# Nanobody mutations at a helical surface of ribonuclease VapC

The starting design is a nanobody (VHH) modelled against a largely helical face of the ribonuclease VapC from Clostridia. All structures are computed, and binding effects are judged from those predicted complexes, not from measurements.

Target sequence: MKKYVFDSYALLVYLQNEQGADLVEAMIEEAQNETAQILISAVNLGEVAYIIERAAGTKKLNEAMALLETLPIEVVNVNKEFALKAAKYKAKNPIAYADCFTLALGVQTGSQIVTGDPEFHKAADQASIIWLPEKIKAN

Starting nanobody: QVQLQESGGGLVQAGGSLRLSCAASGSTSNLHMMGWYRQAPGKQRELVAVINSLISYYADSVKGRFTISRDNAKNTVYLQMDSLRPEDTAVYYCNALKSLVTGEEYWGQGTQVTVSS

This is the structural model for those sequences.
């Protein structure tokens, strides 16, 4: 069974139908068919939440969270042990602390990390990464 | 440019059924989510049901009574409304999105559903 860890980038690509959304959708479909497992840390879900609320308001956030509840994406809660594992990655890697939760989760579960955030190049030798297309800047 | 045309509204007695249809036309190739909202007099528009290739979602107030479905060949979404209650009385609006949450939204003009006691 394939195992994926989504960061906030991957989930937003799907929710906002950005470049790479078809790849993320295919992974979600695999999980719906029980041929894959998808995880996201609660910290990275929180990033998705504040980005949606900032961009589209509380009503749209509540709708988005309700929609996500119907998808086979498992949210991994953060306890002290998990936070301290992420902190060790933060101390050793020049990447955002939130990304360290994705990294720690991916390594601990033997999962492929799904992201398009170029920051993950700094830790690419520590984890298996499936790269989403780089976003084309729209103004 | 996407245009949405609702049909199927009307007057029905409590306990009865109606089937709403919404046909999408124009630049429909990038529509990711379609669904239904409703607005009762004096209330804010509320989400009723949405559907795409992965998701069928229902508000708690209609779960088990309403069924959303989609005919991709016709770019049409349906709302089967069973066991109707007076509280379901509202204007029902078709909605289409090019994303699941944010981005460009398209709305129909609405169809009245009235459920009498």
């Amino acid at each position: 069974m394939k195992k994926y860890v989504f960061d906030s980038y991957a989930l937003l690509v799907y929710l906002q139908n950005e470049q790479g959304a078809d790849l993320v959708e295919a992974m979600i479909e695999e999980a719906q068919n029980e041929t894959a497992q998808i995880l996201i840390s609660a910290v990275n879900l929180g990033e998705v939440a504040y980005i949606i609320e900032r961009a589209a308001g509380t009503k749209k956030l509540n709708e988005a969270m309700a929609l996500l509840e119907t998808l086979p994406i498992e949210v991994v809660n953060v306890n002290k042990e998990f936070a301290l594992k992420a902190a060790k990655y933060k101390a050793k890697n020049p990447i955002a602390y939130a990304d360290c939760f994705t990294l720690a989760l991916g390594v601990q579960t033997g999962s492929q990390i799904v992201t398009g955030d170029p920051e993950f190049h700094k830790a690419a030798d520590q984890a298996s990464i499936i790269w989403l297309p780089e976003k084309i800047k729209a103004n | 440019q996407v245009q949405l045309q609702e049909s199927g509204g009307g007057l029905v007695q409590a306990g009865g059924s109606l089937r709403l249809s919404c046909a999408a036309s124009g630049s429909t190739s990038n529509l990711h989510m379609m669904g239904w909202y409703r607005q009762a007099p004096g209330k804010q528009r509320e989400l009723v049901a949405v559907i795409n290739s992965l998701i069928s979602y229902y508000a708690d107030s209609v779960k088990g009574r309403f069924t959303i479905s989609r005919d991709n060949a016709k770019n049409t979404v349906y709302l089967q409304m069973d066991s109707l209650r007076p509280e379901d009385t509202a204007v029902y609006y078709c909605n289409a999105l090019k994303s699941l949450v944010t981005g460009e939204e398209y709305w129909g003009q609405g169809t009245q559903v009235t459920v009498s006691s």

Numbering is sequential along each chain, without an antibody numbering scheme. In CDR3, binder L100 and V101 form main-chain hydrogen bonds with target L15, while E105 makes a salt bridge with target K60. In CDR2, binder L54 lies among target Y14, E25, I28, E29 and Q32, and I55 and Y57 cover the area around target L67. CDR1 reaches target N17, and the framework meets target K59 and E63.

Each design is compared with the parent sequence, meaning the best one so far. All mutations are in the binder.

## CDR2 and the tip of CDR3

The first design, V50Q/V101I/T102I, gives a large predicted loss, and the complex cannot be modelled reliably. In the parent sequence, V101 nestles against target L15, I52 and A64, whereas V50 only grazes target L67 and T102 brushes target Q16 and A56. Isoleucine may crowd the site at 101, or glutamine may suit its leucine neighbor poorly, but the three effects cannot be separated.

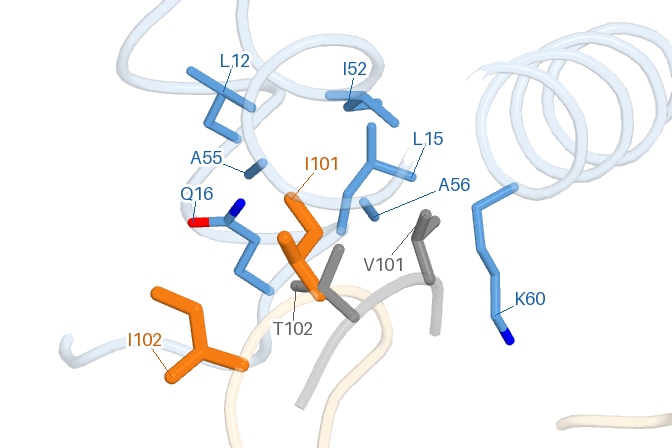
V101I and T102I laid onto the parent pose near target L15, Q16, I52 and A56, with old side chains gray, new ones orange and target residues blue. Dashes in these pictures mark polar contacts in a single prediction; only those that persist from model to model count as bonds in the text.

L54R/T102S/E105N comes out behind in the prediction. R54 trades leucine's broad contact for a salt bridge with target E29, and S102 remains marginal. N105 still touches target K60 and hydrogen-bonds to target E63, but has no charge to pair with the lysine. The pose shifts, adding contacts through binder M33 and L47 while breaking the framework hydrogen bonds to target K59 and E63. The new interactions apparently do not repay the old.

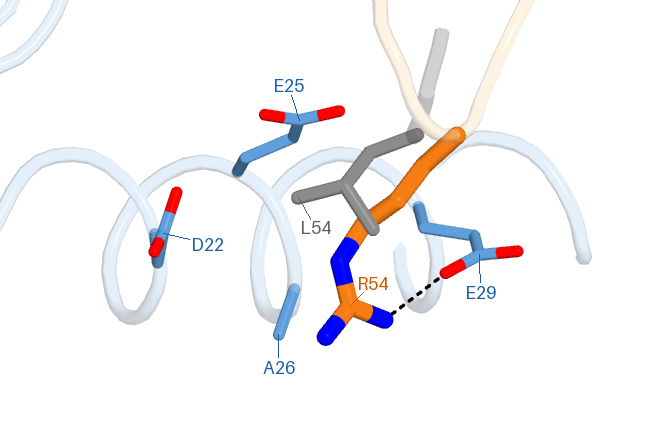
L54R near target E25 and E29, with the old binder laid onto the new pose.

For L54V/I55A/S99R, the predicted loss is large and no dependable pose emerges. Two mutations shrink hydrophobic CDR2 side chains, including I55, which rests against target L67 and L71. The third puts a long, charged residue where a small serine meets target Q16. Any of these could be responsible.

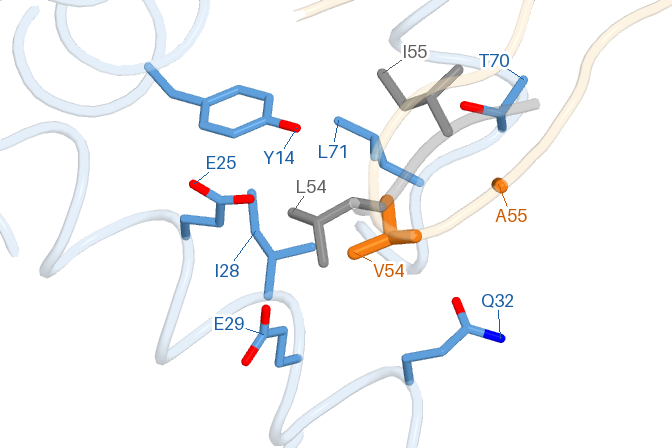
L54V and I55A with target Y14, E25, I28, E29, Q32, T70 and L71.

V101A alone is predicted to be strongly deleterious, leaving the binder's placement uncertain. Alanine can in principle make the same main-chain hydrogen bond to target L15. The result therefore points to valine's branched side chain, which probably fills the space between target L15, I52 and A64.

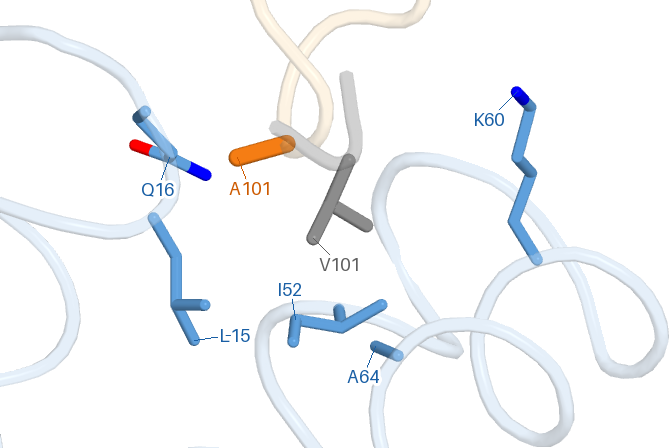
V101A laid onto the parent pose, among target L15, Q16, I52, K60 and A64.

S53N/L54Y/V101I falls far behind in the prediction, again without a credible complex. It alters the serine that hydrogen-bonds to target E25 and enlarges two closely surrounded hydrophobic residues. Crowding is plausible, although V101I, shared with the first design, is never tested alone.

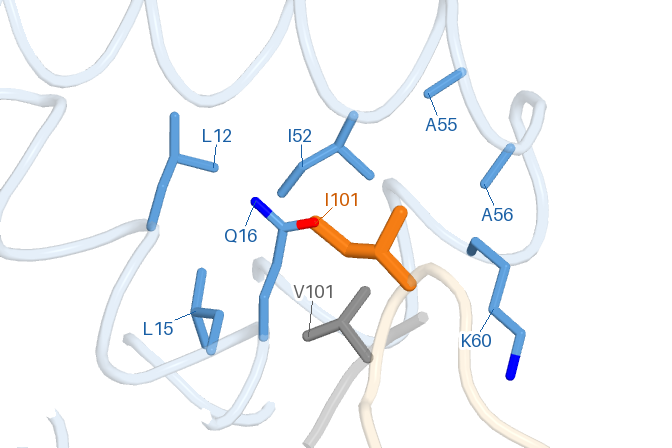
V101I with target L15, Q16, I52, A55, A56 and K60.

The single mutation L54S brings a large predicted loss, with no well-defined binding mode. Serine is too short and polar to replace leucine against target Y14, I28 and the aliphatic parts of E25, E29 and Q32. Despite its acidic rim, this site seems to need nonpolar bulk. The starting design remains the parent sequence.

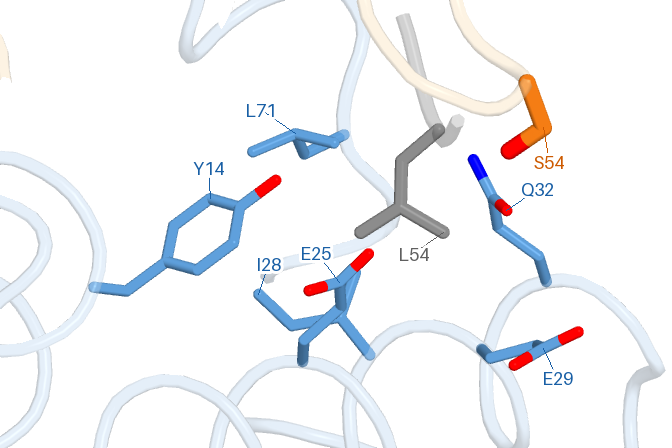
L54S laid onto the parent pose, facing target Y14, E25, I28, E29 and Q32.

## CDR1 and the acidic patch

H32K is predicted to be beneficial. Lysine preserves histidine's contact with target N17 and adds salt bridges to target D22 and E25. Its longer reach and dependable positive charge likely suit this pair of carboxylates better than a mostly neutral histidine. The design becomes the parent sequence.

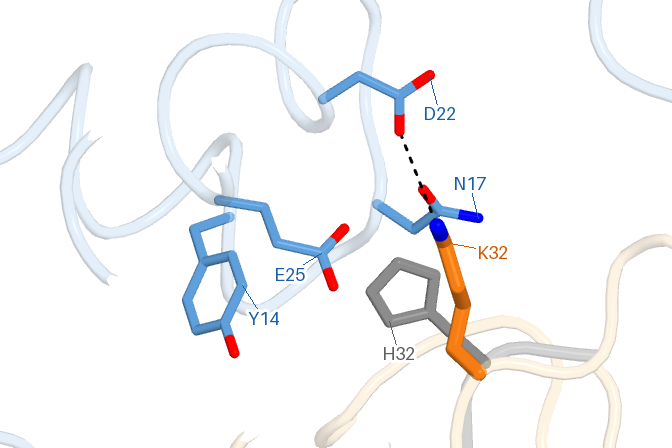
H32K beside target Y14, N17, D22 and E25.

Changing that lysine to alanine, K32A, results in a predicted loss. The salt bridges disappear, and A32 touches target Q16 instead of N17. The binder shifts, forming hydrogen bonds to target Y14 and K60 but losing those from R45 to target K59 and from L54 to target Q32. This supports a role for the charge at 32, and lysine is retained.

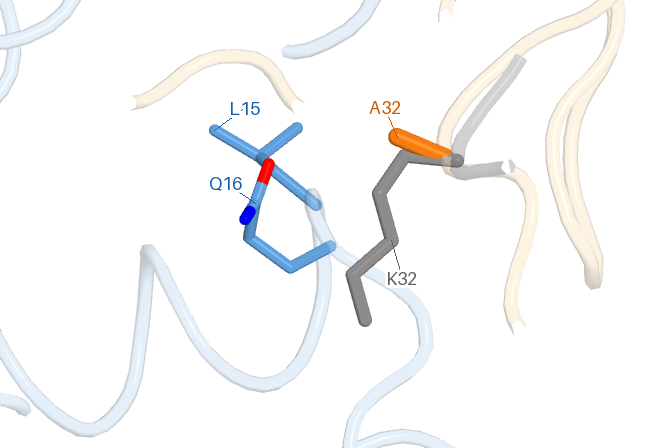
K32A near target L15 and Q16, with the old binder laid onto the new pose.

## Around target residues 14 to 17

L100I comes out ahead in the prediction and is carried forward. Both isomers contact target Y14 and L15 and make the main-chain hydrogen bond to L15, so the contacts do not explain the gain. Isoleucine's branching close to the backbone may help hold the loop in shape.

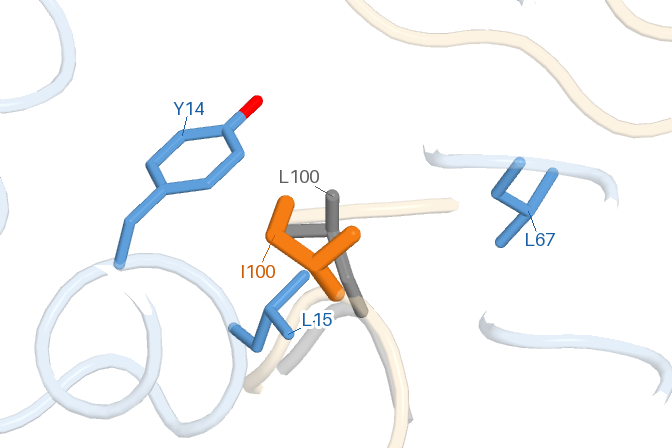
L100I against target Y14, L15 and L67.

L97A/K98P/S99A yields a predicted gain and becomes the parent sequence. Position 97 has no persistent target contact before or after. P98 keeps the backbone hydrogen bond to target N17, presumably through its carbonyl, and A99 touches target N17 as well as Q16. Elsewhere, binder N52 gains a hydrogen bond to target Y14, I55 settles against target L67, and I100 reaches target A64. Binder V101 gives up its packing with target L15 and A64 and a backbone hydrogen bond to target K60. Proline may stiffen the loop, but the gain cannot be assigned to one mutation.

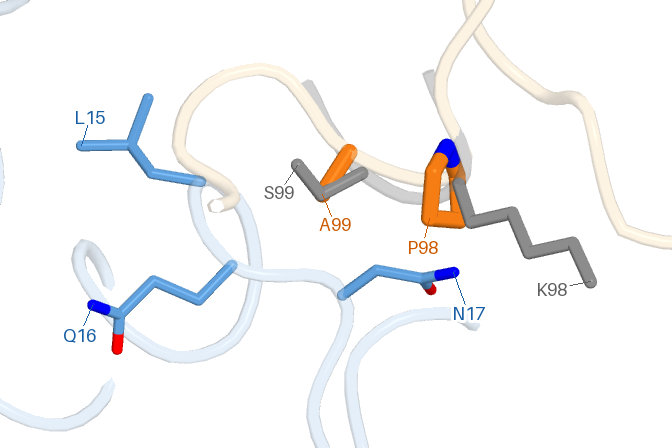
K98P and S99A alongside target L15, Q16 and N17.

N30G is predicted to be neutral and is not adopted. Glycine loses the hydrogen bond that asparagine makes to target N17, suggesting that this CDR1 contact contributes little.

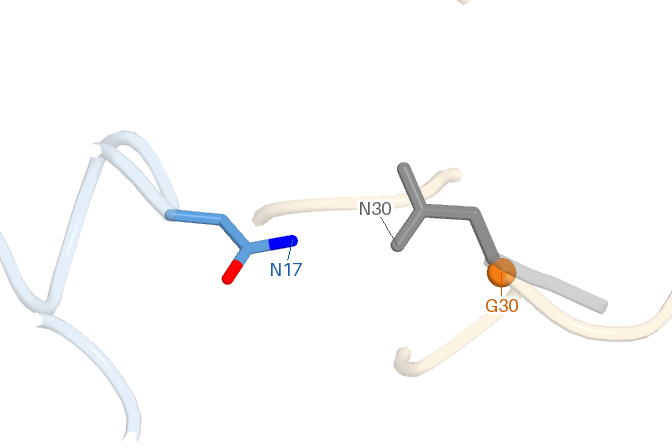
N30G next to target N17.

With A99V, the design comes out behind in the prediction. Valine keeps the contact with target Q16 but loses N17. The neighboring contacts largely revert: V101 returns to target L15 and A64, while the recent gains at binder N52, I55 and I100 vanish. A new hydrogen bond from T102 to target Q16 does not compensate. The branched side chain probably keeps the loop from seating as it does with alanine.

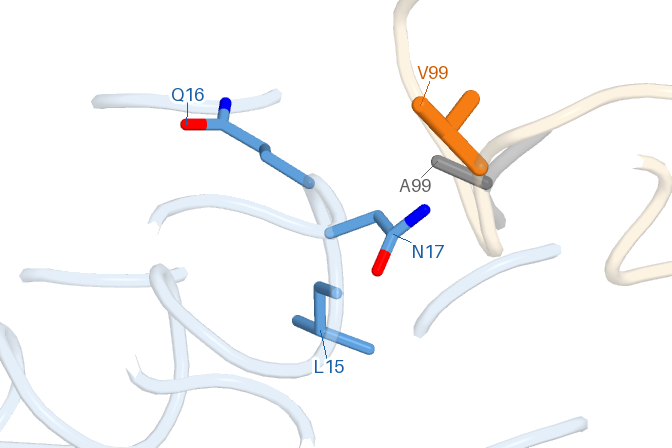
A99V by target L15, Q16 and N17.

I100R incurs a large predicted loss and leaves no trustworthy pose. In the parent sequence, I100 is surrounded by target Y14, L15, A64 and L67. Arginine would bring a long, charged side chain into this hydrophobic site and might also disturb the main-chain bond to L15.

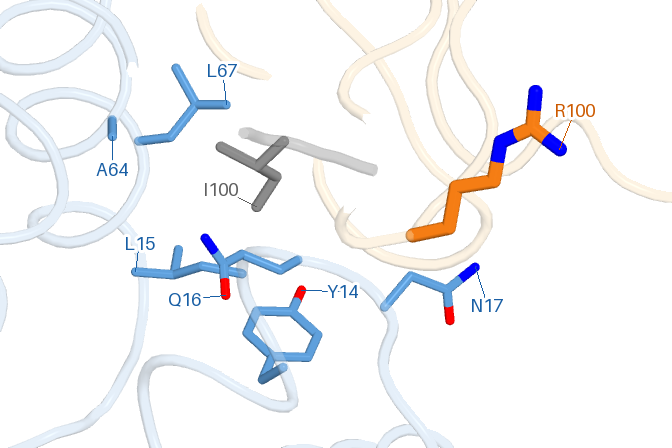
I100R laid onto the parent pose, among target Y14, L15, A64 and L67.

## The CDR1 and CDR2 side of the interface

N30S makes no appreciable difference in the prediction. Serine, like glycine, has no lasting contact with the target, reinforcing the inference that the bond to target N17 is dispensable. The parent sequence keeps N30.

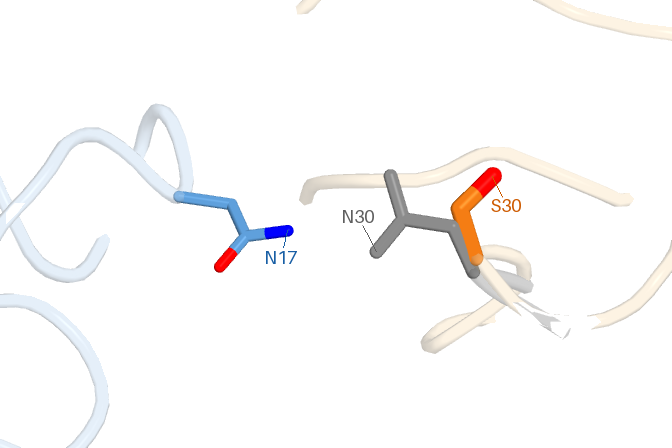
N30S next to target N17.

The prediction is also essentially unchanged for M33V, which is not carried forward. By this stage M33 only skims target L67, and the shorter valine makes no consistent contact, so there is probably little to lose.

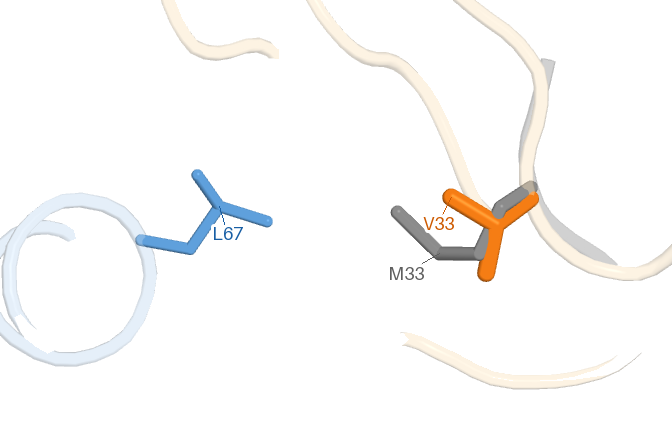
M33V near target L67.

S53H comes out level with the parent sequence in the prediction and is not adopted. Histidine leans against target E25 in place of serine's hydrogen bond, and binder N52 loses its bond to target Y14. Either the added packing offsets these bonds or they matter little.

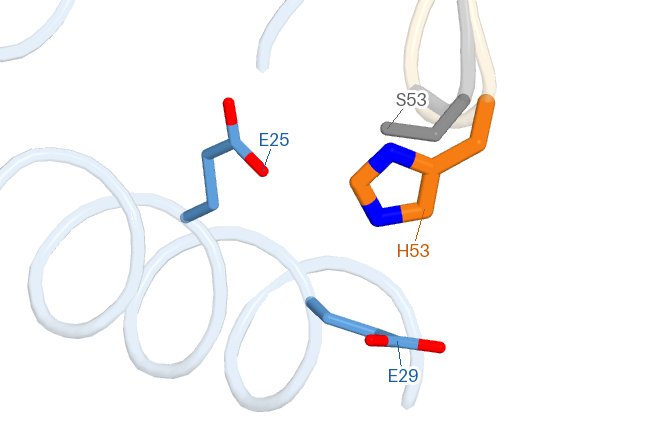
S53H beside target E25 and E29.

## What the target asks of a binder

The best design overall is H32K/L97A/K98P/S99A/L100I, which shows a large predicted gain over the start and has a confidently modelled interface.

Final nanobody: QVQLQESGGGLVQAGGSLRLSCAASGSTSNLKMMGWYRQAPGKQRELVAVINSLISYYADSVKGRFTISRDNAKNTVYLQMDSLRPEDTAVYYCNAAPAIVTGEEYWGQGTQVTVSS

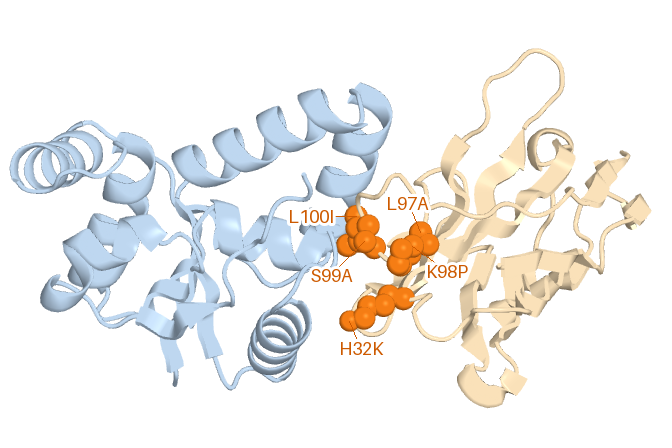
The final complex, with the target pale blue, the binder pale orange and side chains that differ from the start shown as orange spheres.

The predictions favor medium-sized aliphatic side chains at three binder positions: leucine at 54 against target Y14 and I28, isoleucine at 100 among target Y14, L15, A64 and L67, and valine at 101 beside target I52. The latter two also hold target L15 through main-chain hydrogen bonds. Lysine is preferred at 32, facing target D22 and E25, and a small alanine at 99, in a loop that also carries A97 and P98.

Binder I55, E105 and the framework contacts with target K59 and E63 persist in the best design, although none is tested in isolation. Positions 30, 33 and 53 tolerate the substitutions tried. The predictions argue against a small polar residue at 54, arginine at 100, valine at 99, and trimming K32 or V101 to alanine.